Q: The target is a DUF5405 family protein from Serratia: MSYFARTAQGVACYRVDGRYLVTVKEKTYTLHEIRQAEMENVVVIALYSDPLELVSDLINHSLRRKKVNDIAGLIEETQRLANLCRSFIDGGKRAD

The starting antibody Fv, numbered sequentially along each chain, is: VH: DVQLQESGPSLVKPSQTLSLTCSVTGDSISRGLWSWIRKFPGNRLEYMGFVLYLGATLYNPSLKSRISITRDTSKNQYYLDLNSVTTEDTATYYCANEAKGYWGQGTLVTVSA VL: DIVLTQSPATLSVTPGNSVSLSCRASQSVLDDLHWYQQKSHESPRLLIKYADELASGIPSRFSGSGSGTDFTLSINSVETEDFGMYFCQQVYSQPPTFGGGTKLEIK

A: The structures and binding effects described here are all predicted, not measured.

Q: What happens if the starting design, our reference, takes VH A to N at position 56, VL D to E at 31 and VL S to I at 56? VH A56 grazes target A8, V11 and C13, VL D31 forms salt bridges with target R19 and R65, and VL S56 hydrogen-bonds to target E38.

A: The variant is predicted to weaken binding greatly. No reliable bound arrangement emerges, so the cause cannot be traced to any one change.

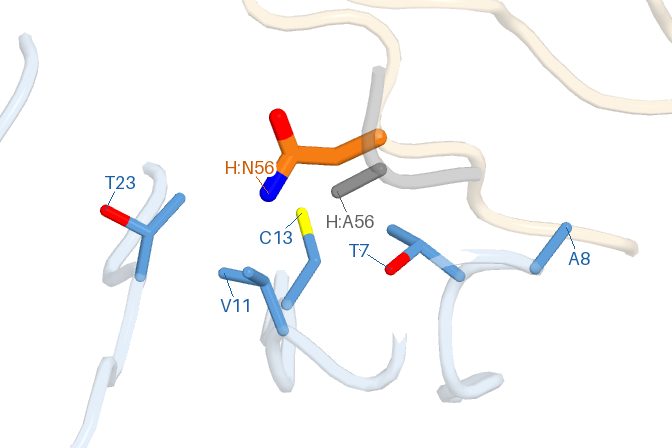
VH A to N at position 56 near target A8, V11 and C13, with the old side chain gray, the new one orange and the target blue. These views use one predicted model apiece and draw its polar contacts as dashes; the text follows the consensus of the predictions, so the two can differ.

Q: How about VH A to T at position 99, VH K to S at 100 and VL K to Y at 49? VH A99 and VL K49 touch target Q36, with VL K49 also bonding to its backbone. VH K100 lies against target E40 and hydrogen-bonds to the M39 backbone.

A: These changes are predicted to strengthen binding, and they become the reference. VH T99 packs against target I34 and Q36 and hydrogen-bonds to N41 and the A37 backbone. VH S100 bonds to the target E38 backbone, while VL Y49 covers target Q36 and A37. Some VL contacts elsewhere are lost, but the group seems to fit this loop more closely.

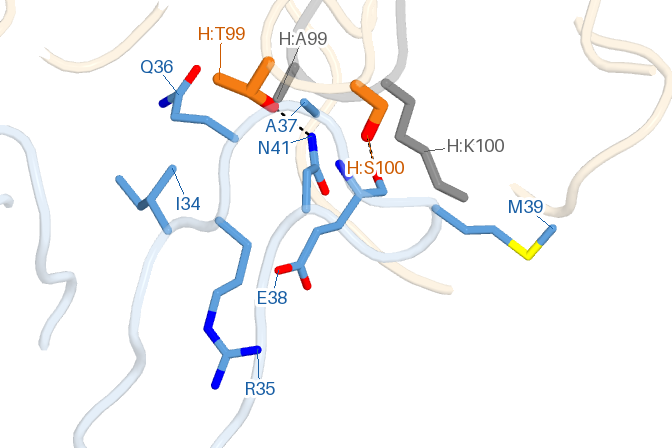
VH A to T at position 99 and K to S at 100, beside target I34, Q36, A37, E38 and N41.

Q: And VH T to I at position 57 with VL D to N at 32? VH T57 brushes target R6 and C13. VL D32 pairs with target R19 and K66, close to the like-charged D17.

A: Predicted binding weakens sharply, with no dependable placement on the target. Losing the salt bridges may cost more than relieving the repulsion gains, though the VH change could also be responsible.

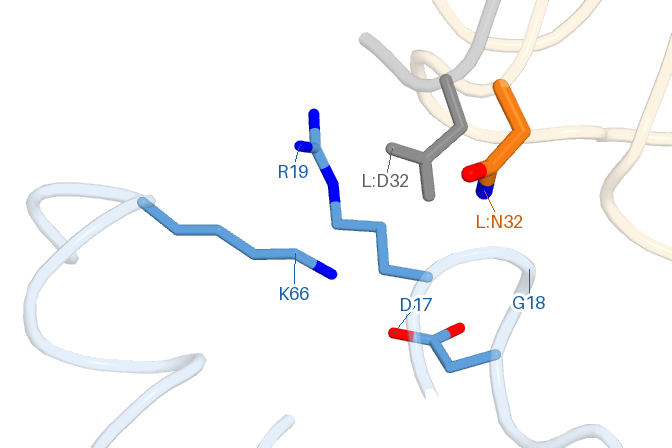
VL D to N at position 32, near target D17, R19 and K66.

Q: VH G55 only skims target A8. What does G to R at position 55 do?

A: It is predicted to weaken binding. The arginine merely brushes target Q9, so contacts explain little. This loop may favor glycine's backbone freedom.

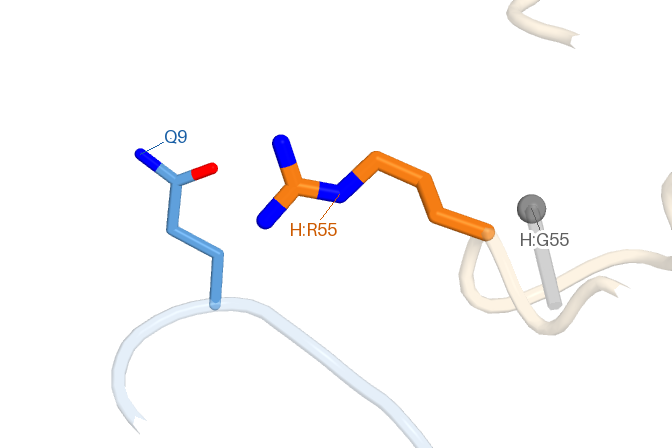
VH G to R at position 55, near target Q9.

Q: What about VL A to E at position 55 and VL P to N at 95, where neither original residue steadily touches the target?

A: The pair is predicted to strengthen binding and joins the reference. VL E55 rests against target A37, and VL Q94 gains a hydrogen bond to the target R15 backbone. VL N95 makes no lasting contact, but removing proline may let its neighbor adjust. Either change could account for the gain.

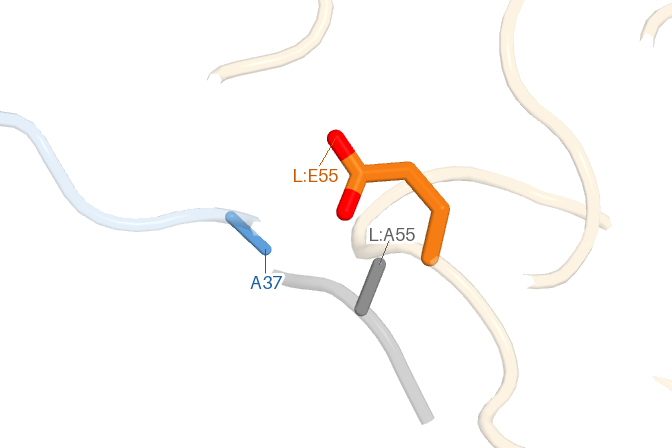
VL A to E at position 55, beside target A37.

Q: Suppose VH takes G to D at position 32 and A to S at 56? VH G32 lightly touches target N41 and V42, and VH A56 does the same with target T7, V11 and C13.

A: Binding is predicted to weaken substantially. VH D32 bonds to the backbone of target N41 and V42, and VH S56 meets target V11. However, hydrogen bonds from VH L33, VH T99 and VL H34 disappear, suggesting that the new contacts displace better ones.

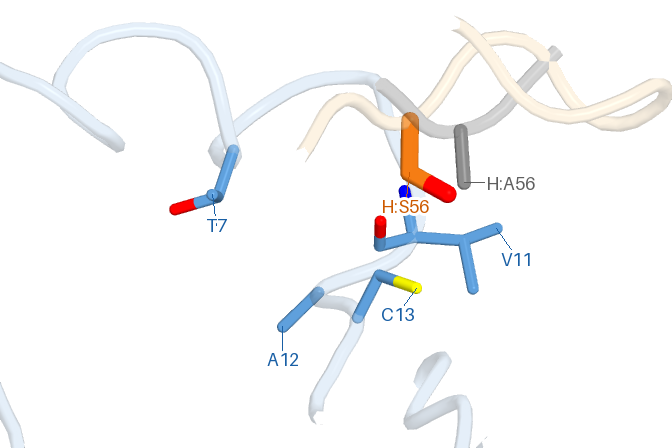
VH A to S at position 56, near target T7, V11 and C13.

Q: How does VH S to T at position 30 fare with VH T to S at 99? VH S30 has no steady contact, while VH T99 packs against target I34 and Q36 and hydrogen-bonds to A37 and N41.

A: This variant is predicted to weaken binding. VH T30 stays off the target. VH S99 keeps the hydrogen bonds but loses the packing, and VH S100 releases target E38. Threonine's methyl group probably helps at 99, although the change is not isolated.

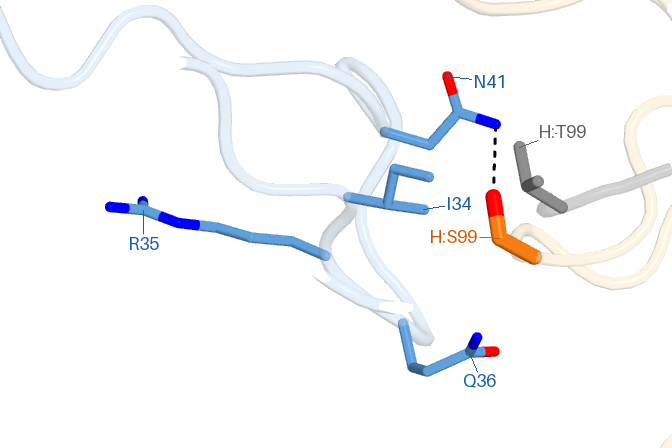
VH T to S at position 99, near target I34, Q36 and N41.

Q: VH L52 sits against target V42, and VH G55 grazes target T7. What follows from L to A at position 52 plus G to K at 55?

A: Predicted binding weakens greatly, and no convincing complex forms. Alanine would give up hydrophobic contact, while lysine may share arginine's difficulty at 55.

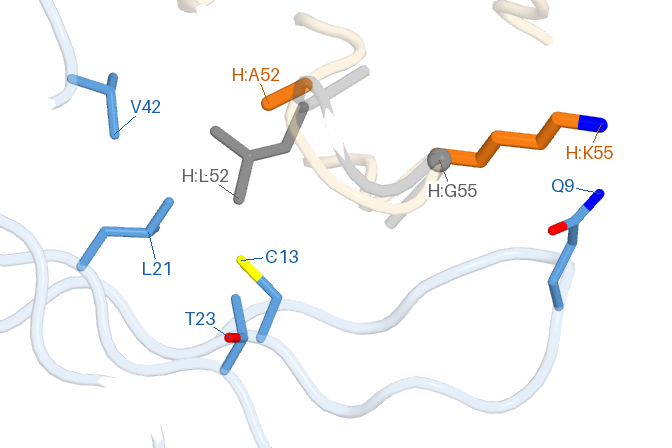
VH L to A at position 52 and G to K at 55, near target Q9, L21, T23 and V42.

Q: What about VH S to L at position 100, where serine hydrogen-bonds to the target E38 backbone?

A: Leucine is predicted to weaken binding. It finds no steady partner, and VH T99 loses its contacts with target I34 and A37. The small serine's hydroxyl likely helps anchor this loop.

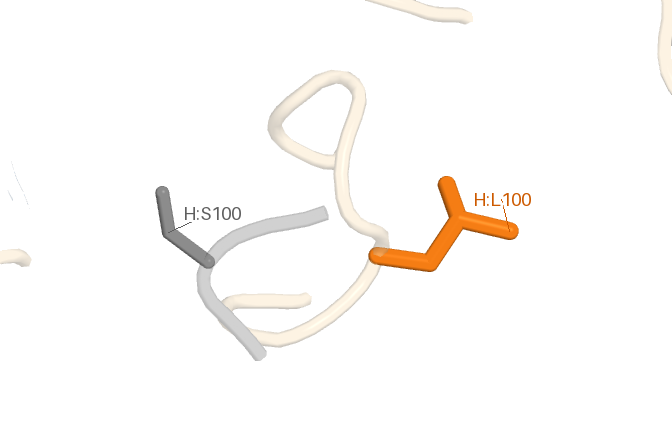
VH S to L at position 100, with the old binder overlaid on the new pose and no target residue close enough to draw.

Q: And VL Y to G at position 50, where the ring lies against target R19 and Q36?

A: That change is predicted to weaken binding. Glycine makes no lasting contact, and a new backbone bond between VL Y92 and target G18 apparently cannot replace the ring's broad surface.

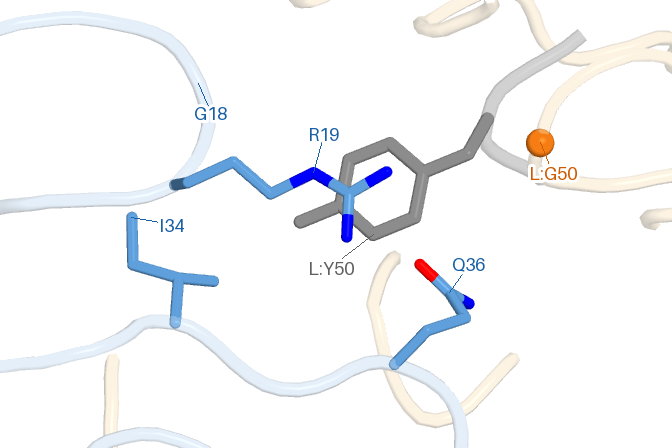
VL Y to G at position 50, near target G18, R19 and Q36.

Q: Consider VH L to E at position 33, VL L to D at 30 and VL H to R at 34. VH L33 touches target V42 and bonds through its backbone to N41, VL L30 grazes target K66 and R80, and VL H34 hydrogen-bonds to target Q36. What results?

A: Together they are predicted to weaken binding severely. VH E33 adds a salt bridge to target R15, and VL D30 pairs with target K66 and R80, though near D17 and E77. VL R34 hardly reaches target Q36. Losing that hydrogen bond, or placing charge against target V42, may outweigh the new bridges.

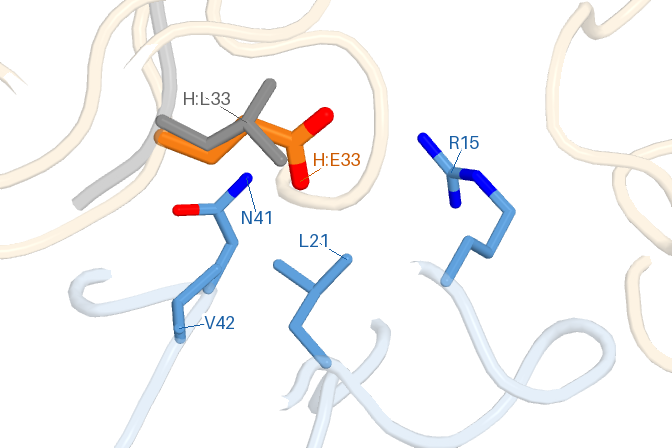
VH L to E at position 33, near target R15, N41 and V42.

Q: What of VH S to T at position 100 with VL Y to K at 49? VH S100 bonds to the target E38 backbone, and VL Y49 covers target Q36 and A37.

A: A large weakening of binding is predicted. VH T100 only skims target E38 and N41. VL K49 hydrogen-bonds to target Q36, but VL H34 loses that residue and VH T99 loses its bond to target A37. Either change might unsettle this interlocking network.

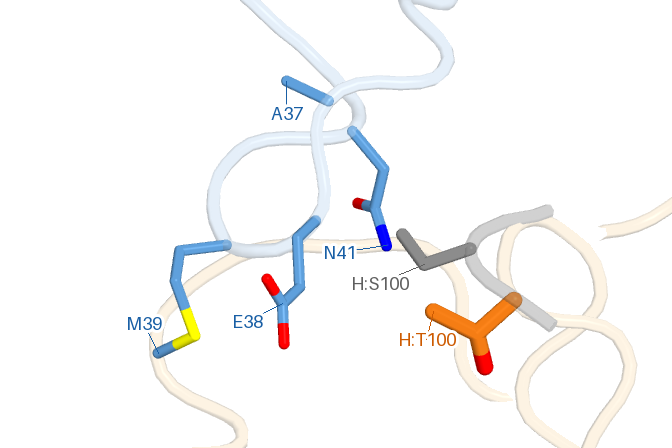
VH S to T at position 100, near target E38 and N41.

Q: What does VL L to D at position 30 do alone, given the leucine's faint contact with target K66 and R80?

A: It is predicted to strengthen binding and enters the reference. VL D30 forms salt bridges with target K66 and R80, apparently outweighing repulsion from target D17. The earlier loss therefore probably arose from its companion changes.

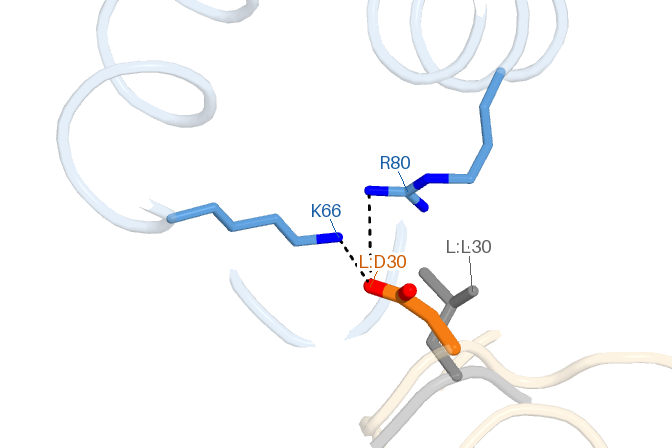
VL L to D at position 30, beside target K66 and R80.

Q: VL Y92 packs against target D17 and L84. How about Y to F at position 92?

A: Binding is predicted to weaken. The ring now meets target R80 instead, and VL D30 lies near the like-charged target E77. The hydroxyl may help position the ring, although it has no steady hydrogen bond to the target in the reference.

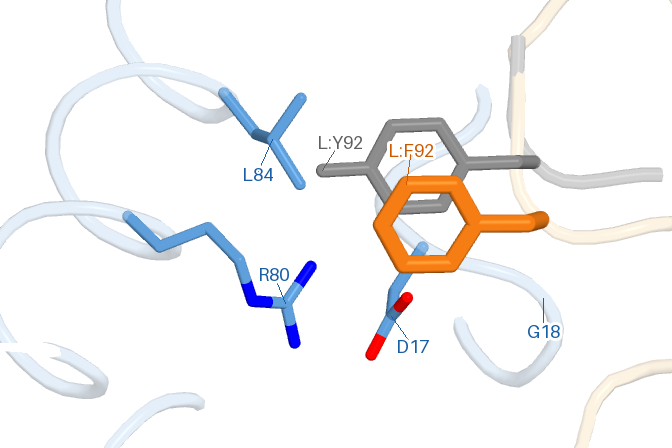
VL Y to F at position 92, near target D17, R80 and L84.

Q: And VH F to Q at position 50, VH L to Y at 52 and VL Q to W at 94? VH F50 touches target C13, VH L52 touches target V42, and VL Q94 lies along target R15, bonding to its backbone.

A: The combination is predicted to weaken binding greatly, leaving no trustworthy bound structure. Lost hydrophobic contact and crowding by larger rings are both plausible, but cannot be separated.

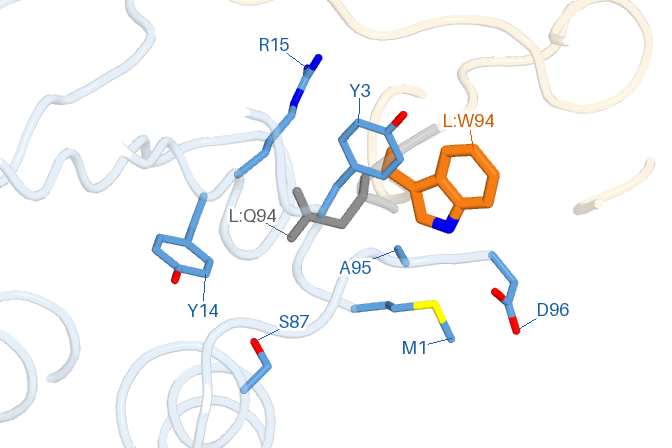
VL Q to W at position 94, near target Y14, R15 and S87.

Q: What if VL takes D to R at position 31 and D to L at 32? Both aspartates pair with target R19, and VL D32 also touches target D17 and bonds to the G18 backbone.

A: Predicted binding weakens drastically. VL R31 has no steady contact, and VL L32 rests against target D17 and R19 without charge pairing. VL Y50 also loses its bond to target G18. Target R19 appears to favor acidic partners.

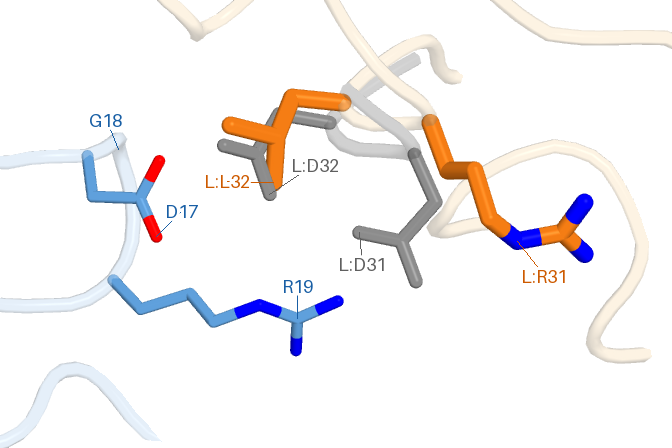
VL D to R at position 31 and D to L at 32, near target D17, G18 and R19.

Q: VH L54 has no steady target contact in the reference. What does L to N at position 54 do?

A: Asparagine is predicted to strengthen binding and is kept. It only brushes target Q9, V11 and T23. Elsewhere, VH T99 and S100 gain contacts with target N41 as VH L33 loses its bond there. A polar residue may suit this apparently exposed spot, but the local contacts do not explain the gain.

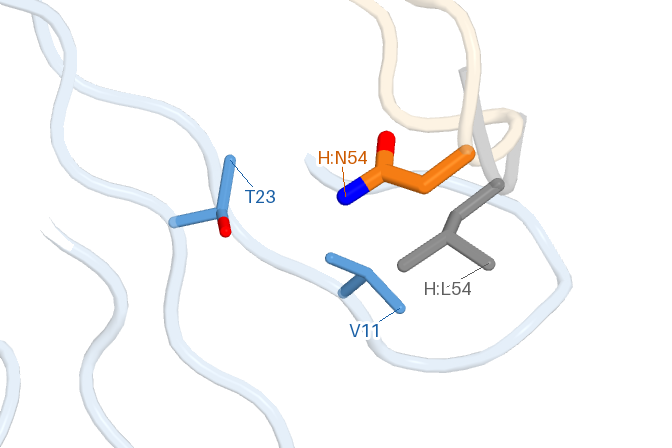
VH L to N at position 54, near target V11 and T23.

Q: Which design is best overall?

A: That last variant, which has a confidently modelled interface and is predicted to bind much more strongly than the start. It carries VH N54, T99 and S100 with VL D30, Y49, E55 and N95: VH: DVQLQESGPSLVKPSQTLSLTCSVTGDSISRGLWSWIRKFPGNRLEYMGFVLYNGATLYNPSLKSRISITRDTSKNQYYLDLNSVTTEDTATYYCANETSGYWGQGTLVTVSA VL: DIVLTQSPATLSVTPGNSVSLSCRASQSVDDDLHWYQQKSHESPRLLIYYADELESGIPSRFSGSGSGTDFTLSINSVETEDFGMYFCQQVYSQNPTFGGGTKLEIK

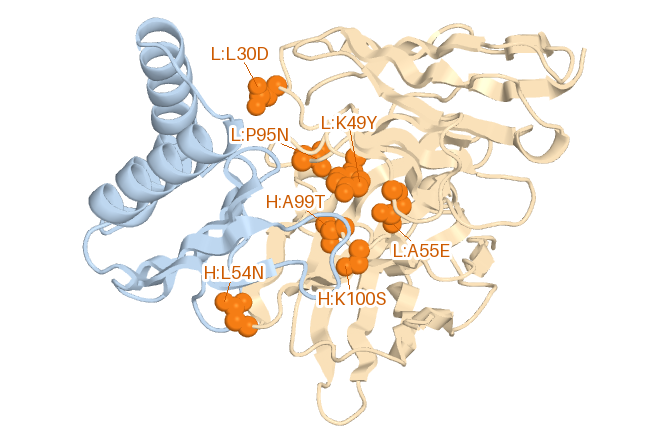
The final complex, with the target pale blue, the binder pale orange and side chains that differ from the start as orange spheres.

Q: What does this target want from a binder?

A: The predictions favor acidic residues at VL 30, 31 and 32, facing target K66, R80 and R19. Around the target loop from Q36 to N41, they favor small hydroxyl-bearing side chains, specifically VH T99 and S100, supported by VH N97, VL H34 and the rings of VL Y49 and Y50.

Hydrophobic VH L33, F50 and L52 cover target C13, L21 and V42, while VH Y53 hydrogen-bonds to target H32. VL Y92 packs against target D17 and L84, and VL Q94 holds the target R15 backbone. Asparagine is preferred to leucine at VH 54.

The predictions disfavor long basic residues at VH 55, leucine at VH 100, and removing the ring at VL 50 or the hydroxyl at VL 92. Altering the hydrophobic patch or removing the acids at VL 31 and 32 also looks costly, though that evidence comes from combined changes.